Designing an antibody against a cupredoxin-like domain

A loop methionine, touched by both chains of the starting antibody Fv, marks this site on an EfeO-type cupredoxin-like domain-containing protein from the Bacteroidota/Chlorobiota group. All structures and binding effects here are computed, not measured.

Target: MTPEDGAGHGVTMQDGVQVVEITAGASGYEPGQITLQAGVPARLIFTRTTPSACLEQVMIPDFGIEATDLPMNEPVVIEFTPTEAGTFSFICGMNMQHGTLVVQS

Starting antibody: VH: DVQLQESGPSLVKPSQTLSLTCSVTGDSISNLGLSWIRKFPGNRLEYMGFVEYDGDIMYNPSLKSRISITRDTSKNQYYLDLNSVTTEDTATYYCANVGLRYWGQGTLVTVSA VL: DIVLTQSPATLSVTPGNSVSLSCRASQSVYGFLHWYQQKSHESPRLLIKYASQLQSGIPSRFSGSGSGTDFTLSINSVETEDFGMYFCQQRGDYHLTFGGGTKLEIK

Numbering is sequential along each chain. Antibody residues are marked heavy or light, and all others are the target's. Each step modifies the parent sequence, the best design so far.

Step 1 changes heavy methionine 58, without steady contact, to asparagine and heavy glycine 99, which grazes Ala53, to lysine. Computed binding goes up, and both are kept. Heavy Lys99 packs against Ala53 and Met94, forms a salt bridge with Glu56, and hydrogen-bonds to Gln57 and the Ala53 backbone, while heavy Asn58 only brushes Met96. Filling the space beside glycine plausibly helps, though neither substitution is tested alone.

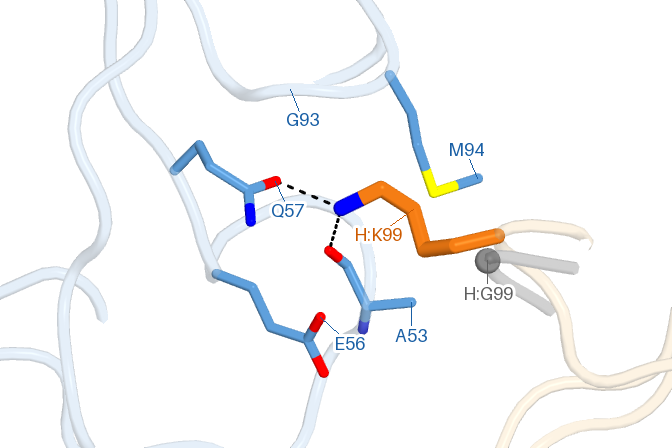
Heavy glycine 99 (gray) to lysine (orange), with target Ala53, Glu56, Gln57 and Met94 (blue). These views use one predicted model apiece and draw its polar contacts as dashes; a bond that most other predictions lack is treated as absent in the text.

Step 2 changes heavy phenylalanine 50 to lysine, light phenylalanine 32 to methionine and light tyrosine 50 to leucine. Together these rings cover Met59, Ala67 and the loop from Gly93 to Met96. The variant is predicted to bind far more weakly. No reliable pose emerges, perhaps because so much aromatic packing is lost.

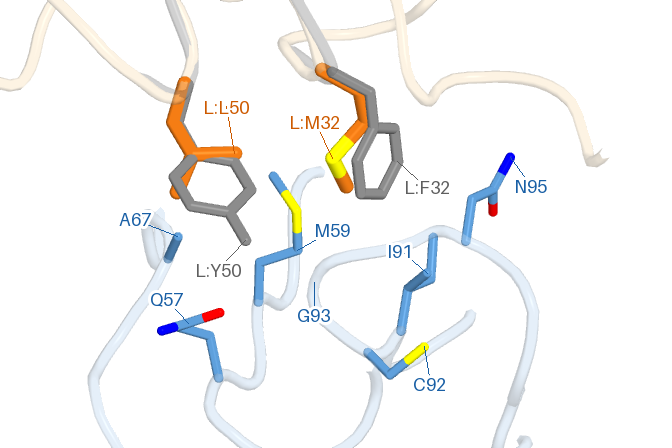
Light phenylalanine 32 to methionine and light tyrosine 50 to leucine, overlaid on the parent pose near Gln57, Met59 and Gly93.

Step 3 takes heavy lysine 99, the partner of Glu56, to leucine and light aspartate 93, which skims Asn95, to serine. Computed binding holds level, so the parent sequence stays. Light Ser93 makes no steady contact, while heavy Leu99 rests against Glu56 and Met94, suggesting that bulk can stand in for charge here.

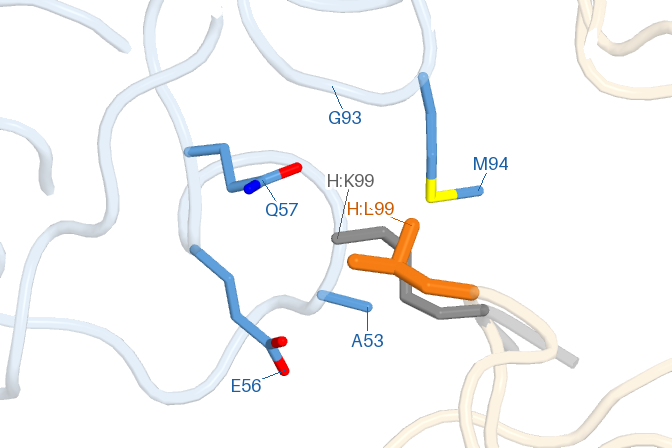
Heavy lysine 99 to leucine, beside Glu56 and Met94.

In step 4, light glutamine 55, lacking steady contact, goes to aspartate, and light glycine 92, whose backbone hydrogen-bonds to Asn95, to asparagine. Predicted binding is about the same, and neither is kept. Light Asn92 also bonds to Asn95, apparently an even trade, and light Asp55 gains no partner.

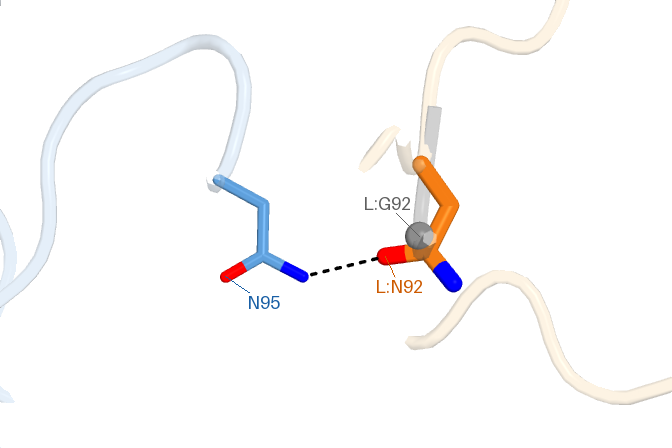
Light glycine 92 to asparagine, beside Asn95.

Step 5 pairs light glycine 92 to asparagine, again at Asn95, with light glycine 31 to valine, where there is no steady contact. This is a better predicted binder and becomes the parent sequence. Light Asn92 bonds to Asn95, and light Val31 just reaches Met59. Step 4 points toward the valine, but so faint a contact explains little.

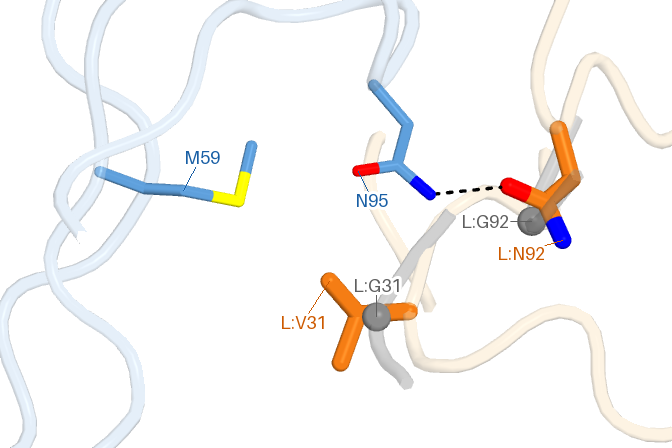
Light glycine 92 to asparagine and light glycine 31 to valine, with Asn95 and Met59.

Step 6 changes heavy arginine 101, without a steady partner, to tyrosine and light tyrosine 30, which brushes Asn95, to isoleucine. Computed binding hardly moves, and both are dropped. The new residues only graze Gln57 and Asn95, respectively.

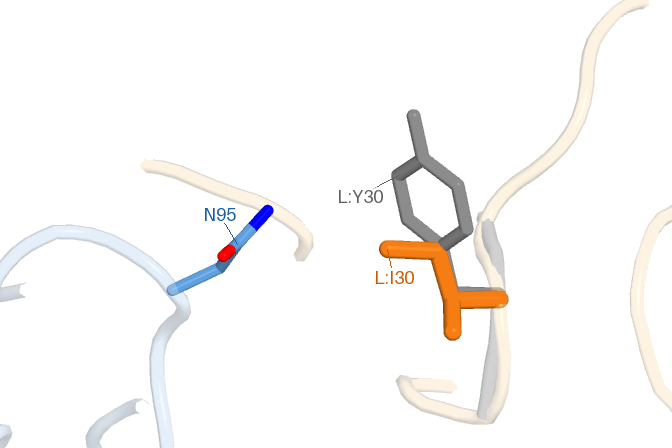
Light tyrosine 30 to isoleucine, near Asn95.

Step 7 changes heavy glutamate 52 to aspartate, heavy tyrosine 53 to phenylalanine and light valine 31 to leucine. The glutamate hydrogen-bonds to the Ala53 backbone and the tyrosine to Thr50, while the valine skims Met59. The set is predicted to impair binding. Heavy Asp52 keeps its bond and light Leu31 meets Pro61, but heavy Phe53 lacks the hydroxyl for Thr50, and heavy Lys99 loses its bonds to Ala53 and Gln57. These polar losses are a likely cause.

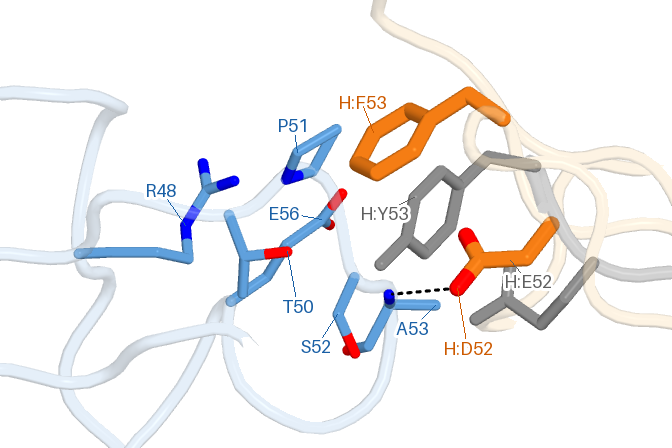
Heavy tyrosine 53 to phenylalanine and heavy glutamate 52 to aspartate, along Thr50 to Ala53.

Step 8 turns light aspartate 93, bonded backbone to backbone with Met94, to threonine and light tyrosine 94, lying against Met96, to isoleucine. With predicted binding essentially unchanged, the parent sequence stands. Light Thr93 loses that bond, but light Ile94 still covers Met96, which seems not to need a ring.

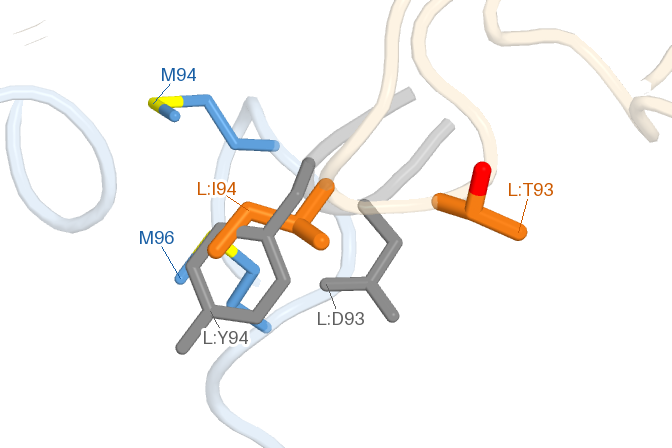
Light tyrosine 94 to isoleucine and light aspartate 93 to threonine, with Met94 and Met96.

Step 9 changes heavy asparagine 58, now without steady contact, to tyrosine and light tyrosine 94, on Met96, to leucine. Computed binding is similar, and neither is retained. Heavy Tyr58 finds no partner, and leucine appears to serve Met96 equally well.

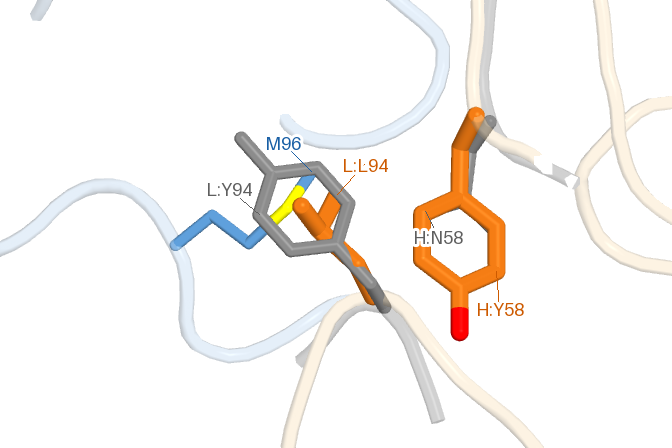
Light tyrosine 94 to leucine and heavy asparagine 58 to tyrosine, with Met96.

Step 10 takes heavy valine 98, packed against Ala53 and Met94, to lysine and light tyrosine 50, hydrogen-bonded to Gln57 and the Gly93 backbone, to arginine. Computed binding goes down sharply. There is no dependable pose to inspect, but burying charges against largely nonpolar surface is probably costly.

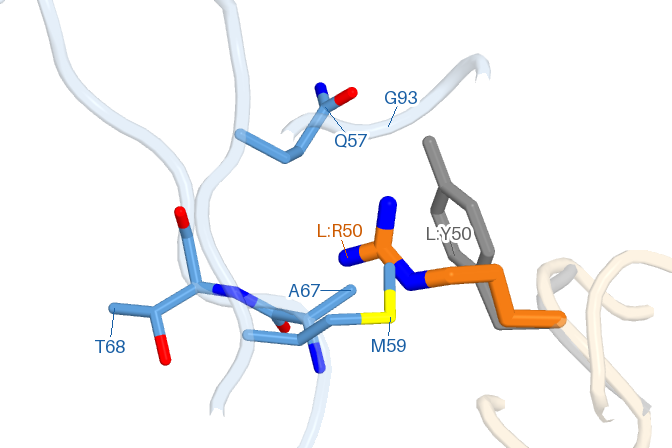
Light tyrosine 50 to arginine, overlaid on the parent pose near Gln57, Met59 and Ala67.

Step 11 changes light tyrosine 50, which also packs against Met59 and Ala67, to aspartate and light tyrosine 94, on Met96, to tryptophan. The result is a far poorer predicted binder. Its pose is uncertain, though a short, charged aspartate is unlikely to replace the ring's packing.

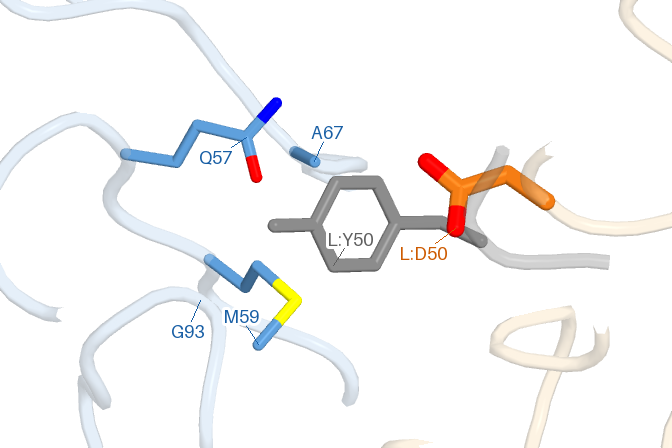
Light tyrosine 50 to aspartate, with Gln57, Met59, Ala67 and Gly93.

In step 12, heavy valine 98, on Ala53 and Met94, goes to aspartate, and light asparagine 92, bonded to Asn95, to histidine. The variant is predicted to bind more weakly. Light His92 holds Asn95 through its backbone, while heavy Asp98 loses Met94 and sits near Glu56, where like charges probably repel.

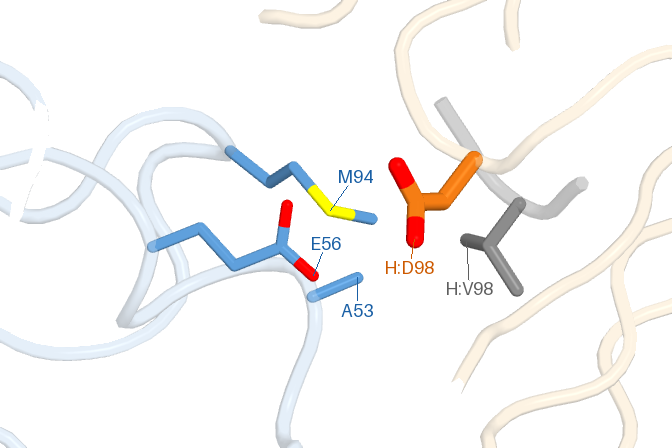
Heavy valine 98 to aspartate, with Ala53, Glu56 and Met94.

Step 13 changes heavy arginine 101, still unpartnered, to tyrosine, light arginine 91, on Met94, to serine and light tyrosine 94, on Met96, to leucine. This design is predicted to bind more tightly, and all three carry forward. Heavy Tyr101 hydrogen-bonds to Gln57, light Leu94 covers Met96, and light Ser91 grazes Met94 as heavy Phe50 regains it. The tyrosine and leucine made little difference in earlier pairings, so removing a bulky charge beside Met94 may matter, although no variant isolates it.

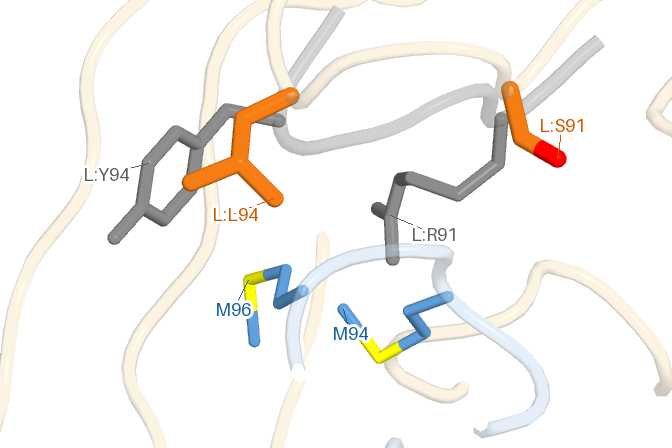
Light tyrosine 94 to leucine and light arginine 91 to serine, with Met94 and Met96.

Step 14 turns heavy tyrosine 53, spanning Thr50 to Ser52, to valine and light glutamine 53, bonded to the Ala67 backbone, to methionine. The pair is predicted to impair binding severely. Heavy Val53 reaches only Pro51, and light Met53 keeps its packing without the bond. Losing a hydrogen bond from each chain likely contributes.

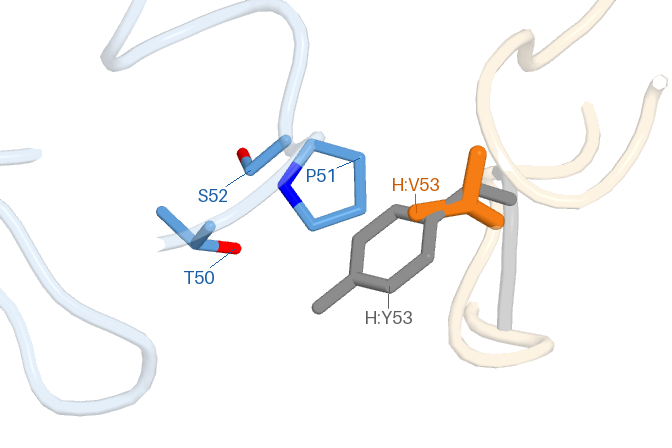
Heavy tyrosine 53 to valine, with Thr50, Pro51 and Ser52.

Step 15 changes heavy asparagine 31, which brushes Pro51, to tryptophan and light tyrosine 50, bonded to Gln57 and Gly93, to leucine. Computed binding falls steeply. Heavy Trp31 still just brushes Pro51, but the pose shifts and light Leu50 only skims Gln57, Ala67 and Gly93. Hydrophobicity alone seems insufficient there.

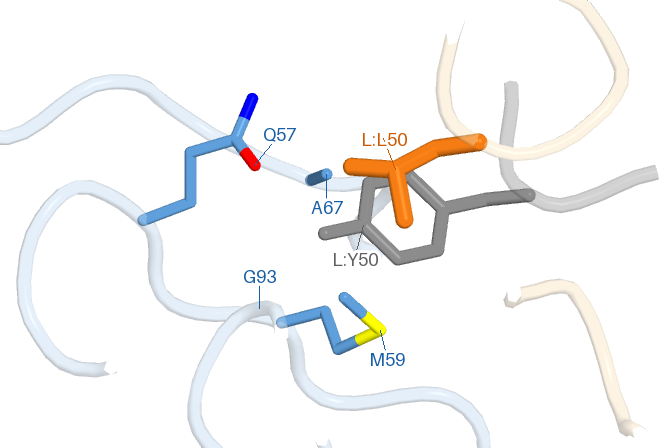
Light tyrosine 50 to leucine, with Gln57, Met59, Ala67 and Gly93.

The best design comes from step 13, includes the substitutions of steps 1 and 5, and is predicted to bind far more tightly than the start.

Final antibody: VH: DVQLQESGPSLVKPSQTLSLTCSVTGDSISNLGLSWIRKFPGNRLEYMGFVEYDGDINYNPSLKSRISITRDTSKNQYYLDLNSVTTEDTATYYCANVKLYYWGQGTLVTVSA VL: DIVLTQSPATLSVTPGNSVSLSCRASQSVYVFLHWYQQKSHESPRLLIKYASQLQSGIPSRFSGSGSGTDFTLSINSVETEDFGMYFCQQSNDLHLTFGGGTKLEIK

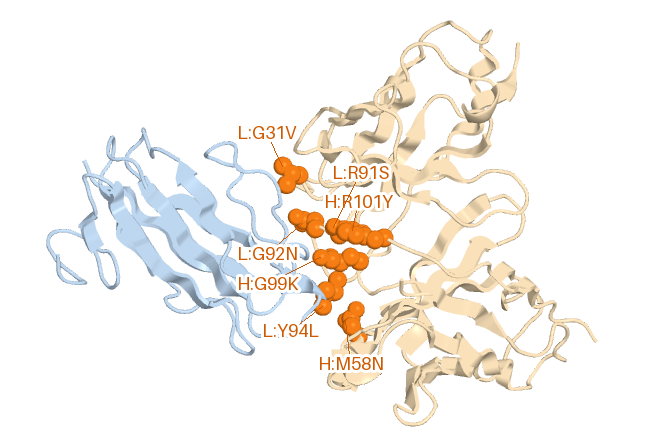
The final complex, with the target pale blue, the antibody pale orange and substituted side chains as orange spheres.

The predictions favor tyrosines that both pack and hydrogen-bond: light Tyr50 at Gln57 and Gly93, and heavy Tyr53 at Thr50. Every variant replacing either is a poorer predicted binder, though each carries other substitutions. The target's methionines suit nonpolar partners, with heavy Phe50 and heavy Val98 on Met94, light Phe32 on Met59, and leucine, isoleucine or tyrosine at light 94 on Met96.

Heavy 99 appears to want a sizeable side chain, lysine or leucine, and light 91 possibly a small one. Heavy Glu52, heavy Tyr101, light Gln53 and light Asn92 supply further hydrogen bonds. The predictions argue against stripping the central aromatic rings or placing charge at light 50 or heavy 98, including an acid beside Glu56.